# A nanobody against an EF-Tu C-terminal domain

A protein surface that mixes opposite charges, hydrophobic side chains and exposed loop backbone is awkward to cover, because polar groups that give up water need new partners. This was the problem posed by the target, a translation elongation factor EFTu/EF1A C-terminal domain-containing protein from Micrococcales.

Target sequence: MAFGPRDARIRFLTAHEGGRETTPVSGVRSQIELGDFQTSCIVESADGRAELPLGQNVEVQITVLFEEWAGAAFMEAQNVRLYEGAKLVATGTFLDVQSRRADGPSATR

Starting nanobody (VHH): QVQLVESGGGLVQAEGSLRLSCLVSGDISNVVIMGWYRQAPGKQREFVARIWYNGKTVYADSVRGRFTISKDNSKKTLYLQMGSLQPEDTAVYYCRLRNFDDYWGQGTQVTVSS

This is the structural model for those sequences.
């Protein structure tokens, strides 16, 4: 089961910051924090580069796997926090959050 | 458990067209992402196009407007329609499939002559 993709801008933490010791490749699996839960996700580079450089903001597509009940939490999330085990490896924001604020009750599409 | 076999490559003149196919054997019920990649001699493998379970697509800038990725779930086949081909499109083209695991095909050669 899958939800997304959602566009996000994230930064993988450097090893000095407590993040990964090696540069992840596009398509890396991670765990995304959704409230008190984490669930599996795939992170793909938005521009087709093979690697997701540490310490830099990168644009990605994030897809959540396996957790149908987590789909609503994922679609409403504003922030990105990615984990590998107990280690926080990336932080960022989803890029589509602001459009929902602009689409208040009187908005038309 | 999943195998990918590319076909449809060959020799074509510049400005020509070609359609690549990737036949998937095995269970496709949990496929999340499929895509095409290519590798020219002496270069790193590069992304060409990606299609998601819900039909969303992303293309590399170098092929946008010339190539179209599509899939036919009933035939378990991924396609790449390549138009306006140029010599720099010459490469081995690989199919990729993501579910929980990561699968690659063995590739099909595309050669574009001037």
């Amino acid at each position: 089961m899958a939800f997304g993709p959602r566009d996000a801008r994230i930064r993988f933490l450097t090893a000095h910051e407590g993040g990964r010791e090696t540069t992840p490749v596009s398509g890396v699996r991670s765990q995304i924090e959704l409230g008190d839960f984490q669930t599996s996700c795939i992170v793909e580079s938005a521009d087709g580069r093979a690697e997701l450089p540490l310490g830099q903001n990168v644009e990605v597509q994030i897809t959540v796997l396996f957790e149908e009940w987590a789909g609503a939490a994922f679609m409403e999330a504003q922030n990105v926090r990615l984990y590998e085990g107990a280690k926080l490896v990336a932080t960022g924001t989803f890029l589509d959050v602001q459009s929902r604020r602009a689409d208040g009750p009187s908005a038309t599409r | 458990q999943v195998q990918l076999v590319e076909s449809g490559g060959g020799l074509v003149q510049a400005e020509g067209s070609l359609r690549l196919s990737c036949l998937v054997s095995g269970d496709i019920s949990n496929v999340v992402i499929m895509g095409w990649y290519r590798q020219a001699p002496g270069k790193q493998r590069e992304f060409v196009a990606r299609i998601w379970y819900n039909g969303k697509t992303v293309y590399a800038d170098s092929v946008r407007g010339r190539f179209t990725i599509s899939k036919d779930n009933s035939k378990k086949t991924l396609y790449l329609q390549m138009g306006s081909l140029q010599p720099e499109d010459t490469a081995v083209y690989y199919c990729r499939l993501r579910n929980f695991d990561d699968y690659w095909g063995q590739g099909t050669q595309v050669t574009v002559s001037s």

All structures and effects on binding described here came from computation, not experiment. Numbering is sequential along each chain rather than by an antibody scheme.

At the start, the nanobody's CDR2 met the target's N-terminal loop (A2 to P5) and strand residues E44, Q61 and T63. CDR1 lay against target A2, I42, E44, T63 and L65, while CDR3 reached target G27, R29 and F66. A script chose the substitutions, all in the binder, and each step was built on and compared with the best design so far.

## The loops and strands under the CDRs

Step 1, N54W with F100Q, was predicted to destabilize the complex greatly. Binder N54 had hydrogen-bonded to the backbone of target G4, and binder F100 had rested on target R29 and F66, with a backbone hydrogen bond to R29. The variant could not be placed reliably. Replacing a small amide with a bulky ring, removing an aromatic face, or both may have been responsible.

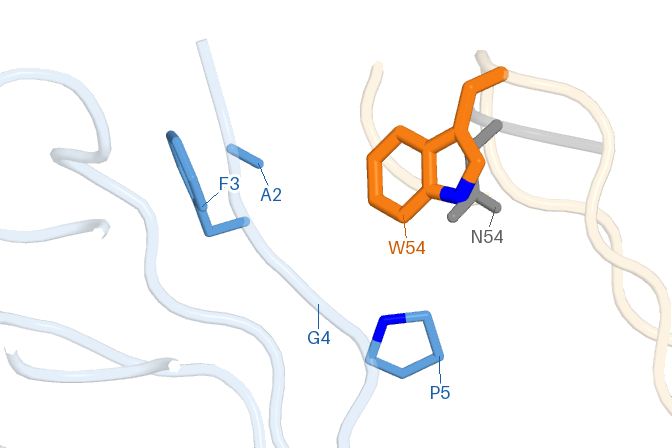
N54W near target A2, F3, G4 and P5, with the old side chain gray, the new one orange and target residues blue. Dashes in these pictures mark polar contacts in a single prediction; only those that persist from model to model count as bonds in the text.

In step 2, V32W and R50Y gave a far lower predicted affinity. Binder V32 had fitted against target A2, T63 and L65, while binder R50 had formed a salt bridge with target E44 and a hydrogen bond to the S45 backbone. No trustworthy binding mode emerged. Tryptophan may have been too large, and tyrosine could not replace the positive charge.

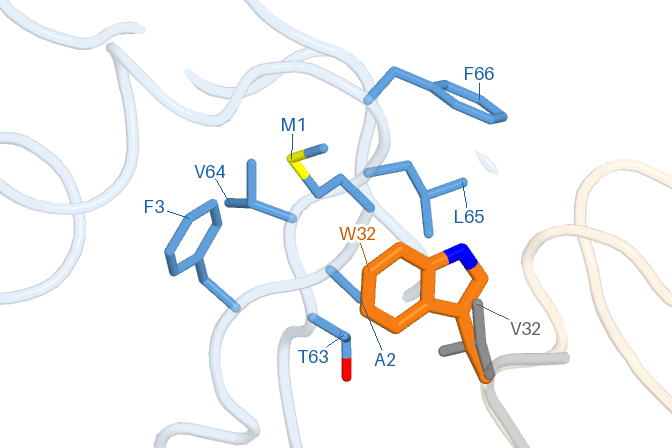
V32W, overlaid on the earlier pose, near target A2, T63 and L65.

Step 3 combined R50F with Y53F and was predicted to be strongly deleterious. The model again found no convincing arrangement. Phenylalanine at binder position 50 could not pair with target E44, and at 53 it removed the hydroxyl from a residue that had hydrogen-bonded to the target's A2 and G4 backbone. The two losses could not be separated.

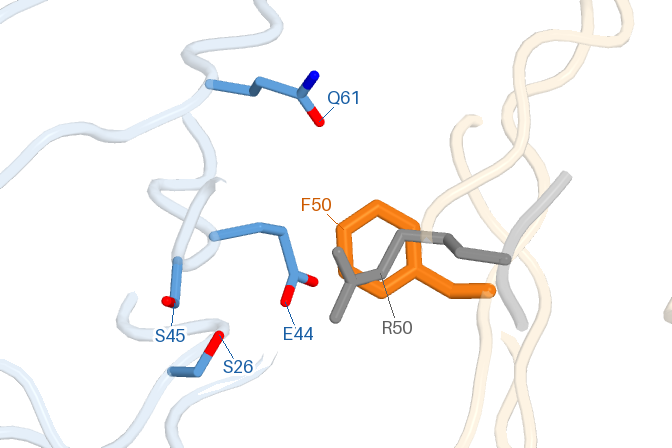
R50F near target E44, S45 and Q61.

For R98I, in step 4, predicted affinity fell sharply. Binder R98 had hydrogen-bonded to the backbone of target G27, although it sat near the like charge of target R29. With isoleucine the binding geometry became uncertain, suggesting that a polar side chain mattered more here than relief from repulsion.

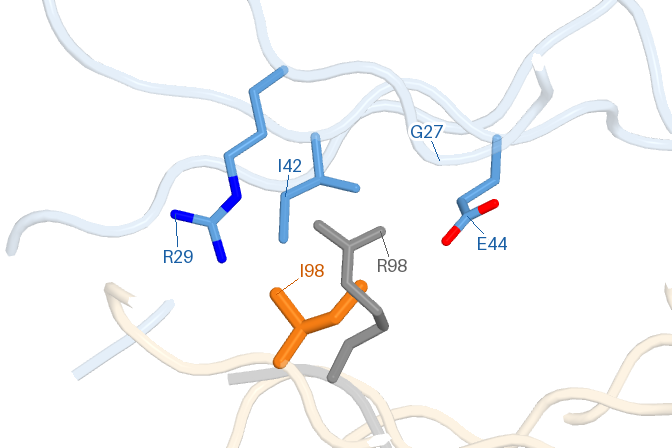
R98I near target G27, R29, I42 and E44.

## CDR2 beside D7, E44 and Q61

Step 5, W52Y with K56R, was predicted to stabilize the complex. Binder W52 had covered target P5, Q61 and T63. Tyrosine gave up T63 but kept the others and added a hydrogen bond to Q61. Binder K56 had only leaned on target P5, whereas arginine formed a salt bridge with target D7 and touched Q61. Binder R98 also no longer sat close to target R29. The new polar pairings plausibly explained the gain, and both substitutions were carried forward.

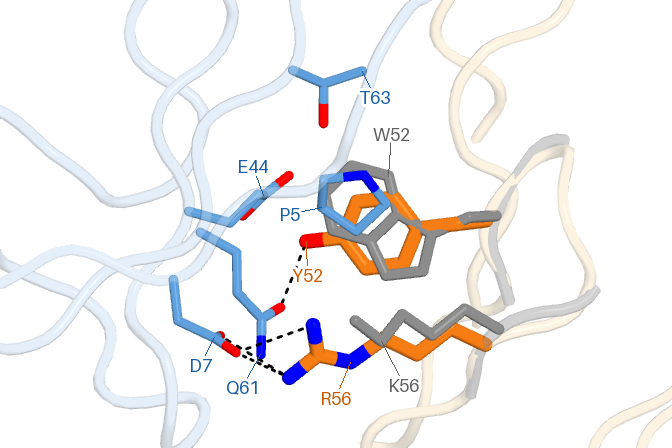
W52Y and K56R near target P5, D7, Q61 and T63.

R50K and F100I, in step 6, lowered predicted affinity. Binder K50 preserved arginine's salt bridge to target E44 and its hydrogen bonds to S45 and Q61, but lost the packing against E44. Binder I100 touched target R29 and F66, without phenylalanine's backbone hydrogen bond to R29 or its contact with S40 and L65. Keeping the charge at 50 and the hydrophobicity at 100 was apparently not enough.

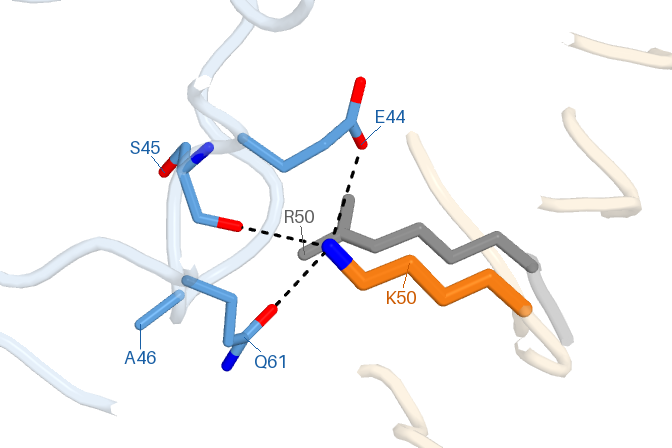
R50K near target E44, S45, A46 and Q61.

Step 7 introduced Y52R and R56N, which were predicted to be highly destabilizing. No dependable complex was modelled. Binder position 52 lost the ring that had lain on target P5 and Q61, and the short, neutral asparagine at 56 could not form a salt bridge with target D7.

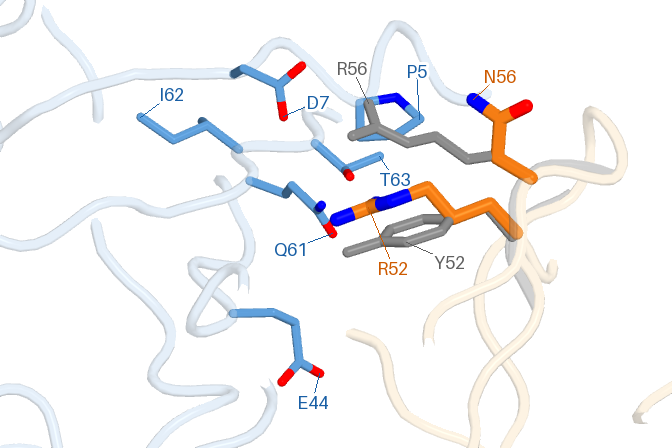
Y52R and R56N, overlaid on the earlier pose, near target P5, D7 and Q61.

In step 8, R56W with R98N was predicted to be deleterious. Binder W56 settled on target P5 in place of the D7 salt bridge. Binder N98 kept arginine's contacts with target G27 and I42 and added a hydrogen bond to R29, although binder F100 stopped packing on R29. The lost salt bridge was a plausible cause, but was not isolated.

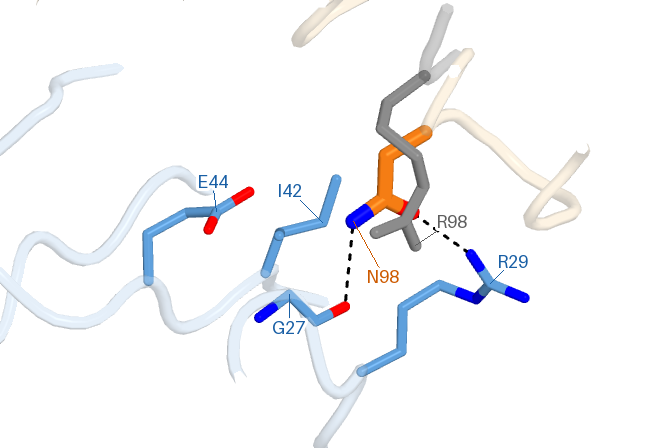
R98N near target G27, R29, I42 and E44.

## CDR3 and the surface from R29 to F66

With F100Y and D101E, in step 9, predicted affinity was higher. Binder Y100 kept the backbone hydrogen bond to target R29 and the packing on R29 and L65, and exchanged S40 for F66. Binder D101 had made no consistent contact, and E101 only grazed target R29. A ring spanning the arginine and hydrophobic side chains, a longer acid nearby, or both may have helped, even though binder R98 was again near R29. Both substitutions were retained.

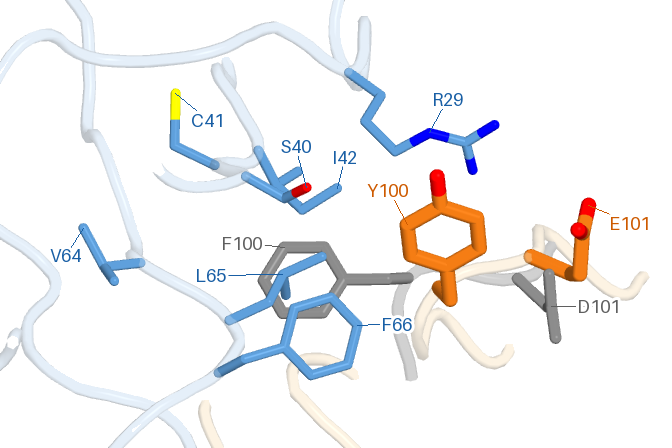
F100Y and D101E near target R29, S40, L65 and F66.

Step 10, R56Y with Y100D, gave a much lower predicted affinity. Binder Y56 touched target P5 and hydrogen-bonded to Q61, but the D7 salt bridge was gone. Binder D100 held only the backbone hydrogen bond to target R29, losing the packing on R29, L65 and F66. A salt bridge between binder R96 and target E44 also disappeared. A small acid seemed a poor replacement for the ring, even beside an arginine.

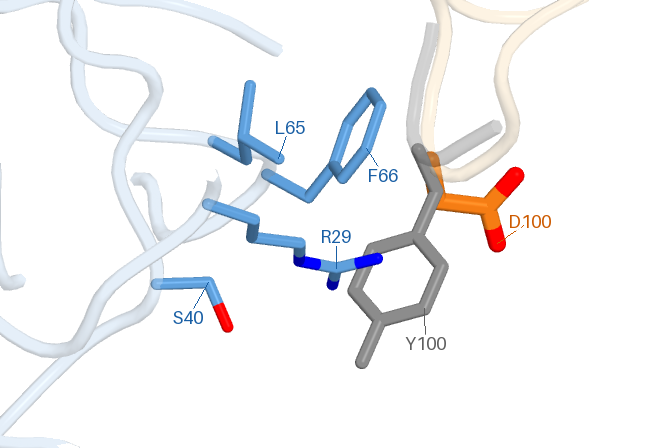
Y100D near target R29, S40, L65 and F66.

R96T alone, in step 11, was predicted to destabilize the complex. Binder R96 had paired with target E44, whereas threonine made no lasting contact. Binder R98 took up a salt bridge with E44 but lost its hydrogen bond to target G27, suggesting that one arginine could not do both jobs.

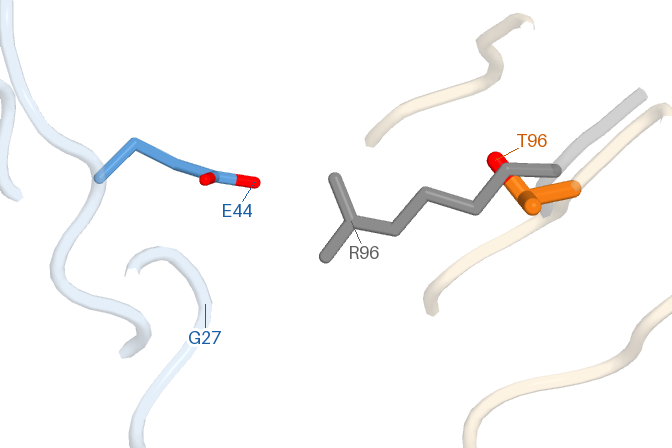
R96T near target G27 and E44.

Step 12 paired V58T with Y100F and was predicted to be severely deleterious. Binder V58 had only brushed target A46 and Q61, and threonine added a hydrogen bond to Q61. Binder F100 reproduced the contacts of tyrosine. The contacts did not explain this large loss.

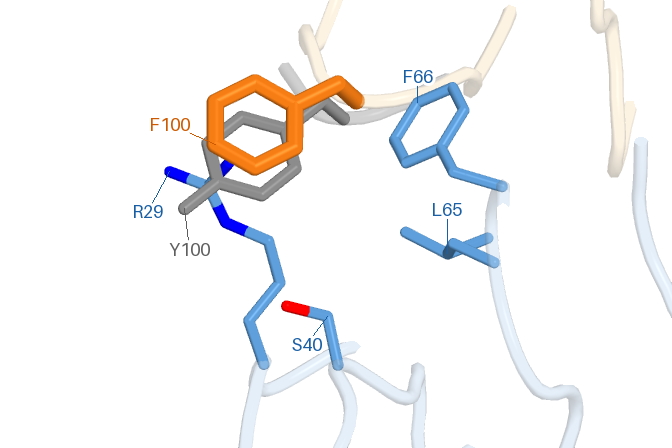
Y100F near target R29, S40, L65 and F66.

## CDR1 against E44

In step 13, I33Y and Y52K reduced predicted affinity drastically. Binder I33 had rested against target E44, and binder Y52 against target P5 and Q61. The variant's placement was unresolved. Crowding at 33 was possible, as was the cost of removing the ring at 52, which step 7 had also done.

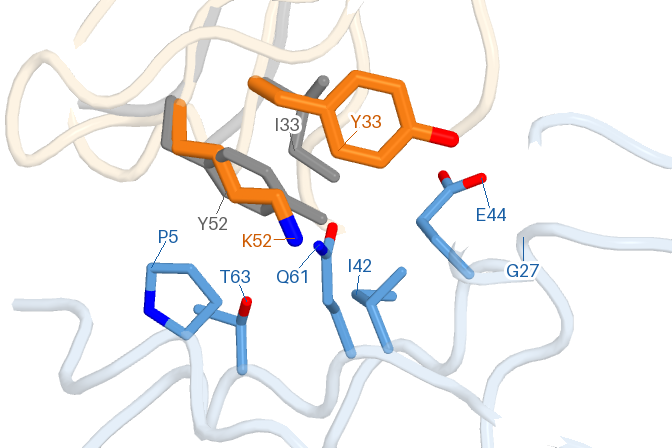
I33Y and Y52K, overlaid on the earlier pose, near target P5, I42, E44 and Q61.

Step 14, I33L, was predicted to be beneficial. Binder L33 lay against target E44 as isoleucine had, while binder V32 lost contact with target L65. No new interaction accounted for the gain, though moving the branch point farther from the backbone may have eased the fit. L33 was carried forward.

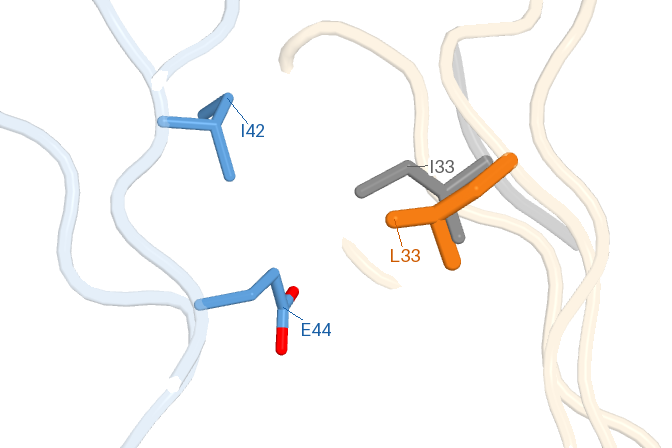
I33L near target I42 and E44.

L33F with Y100F, in step 15, gave a lower predicted affinity. Binder F33 still touched target E44. Binder F100 kept the packing on target R29, L65 and F66 but lacked the backbone hydrogen bond to R29. Since the tyrosine hydroxyl did not form that bond, its loss suggested a small shift that either substitution could have caused.

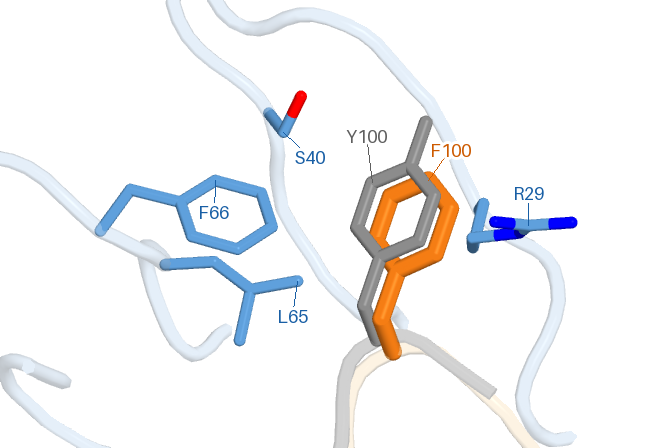
Y100F near target R29, S40, L65 and F66.

In step 16, L33E was predicted to destabilize the complex. Binder E33 packed against target E44 as leucine had, but brought two negative charges together. That repulsion probably outweighed gains elsewhere, which included a salt bridge from binder E101 to target R29 and a hydrogen bond from binder N30 to the target's M1 backbone.

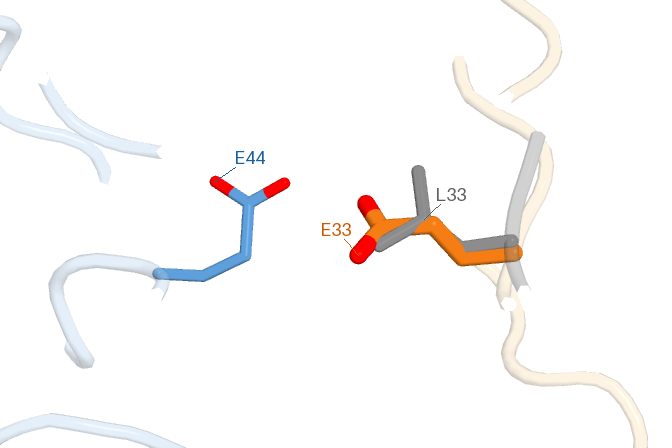
L33E beside target E44.

## The interface as a whole

The best design overall came from step 14 and carried I33L, W52Y, K56R, F100Y and D101E. Its modelled interface was confident, and its predicted affinity was far higher than that of the starting nanobody.

Final sequence: QVQLVESGGGLVQAEGSLRLSCLVSGDISNVVLMGWYRQAPGKQREFVARIYYNGRTVYADSVRGRFTISKDNSKKTLYLQMGSLQPEDTAVYYCRLRNYEDYWGQGTQVTVSS

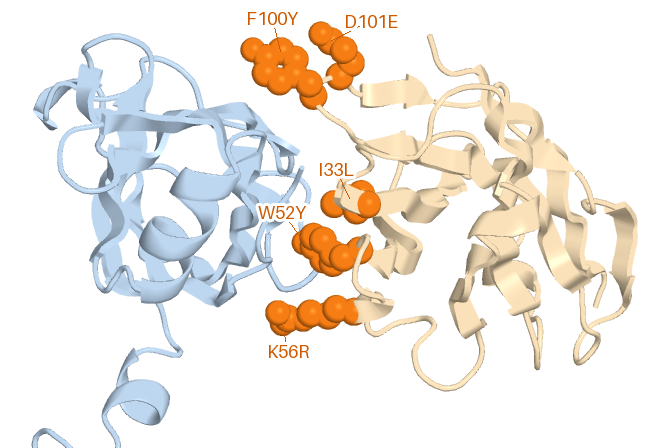
The final complex, with the target pale blue, the binder pale orange and side chains that differ from the start as orange spheres.

The predictions favored a binder that met the target's acids with arginines: R50 and R96 at target E44, and R56 at target D7. They favored tyrosine at binder 52, over target P5 and Q61, and at binder 100, across target R29, L65 and F66, the latter accompanied by E101. Exposed target backbone was served by polar side chains, with binder Y53 and N54 at the N-terminal loop and binder R98 at G27. In CDR1, modest aliphatic residues were preferred, with V32 on target T63 and L33 on target E44.

The clearest changes to avoid, each tested alone, were an acid at binder 33, isoleucine at 98 and threonine in place of R96. On the weaker evidence of paired substitutions, the predictions also disfavored aromatic rings at binder 32, 33, 50, 54 and 56, and the loss of the ring at 52 or 100.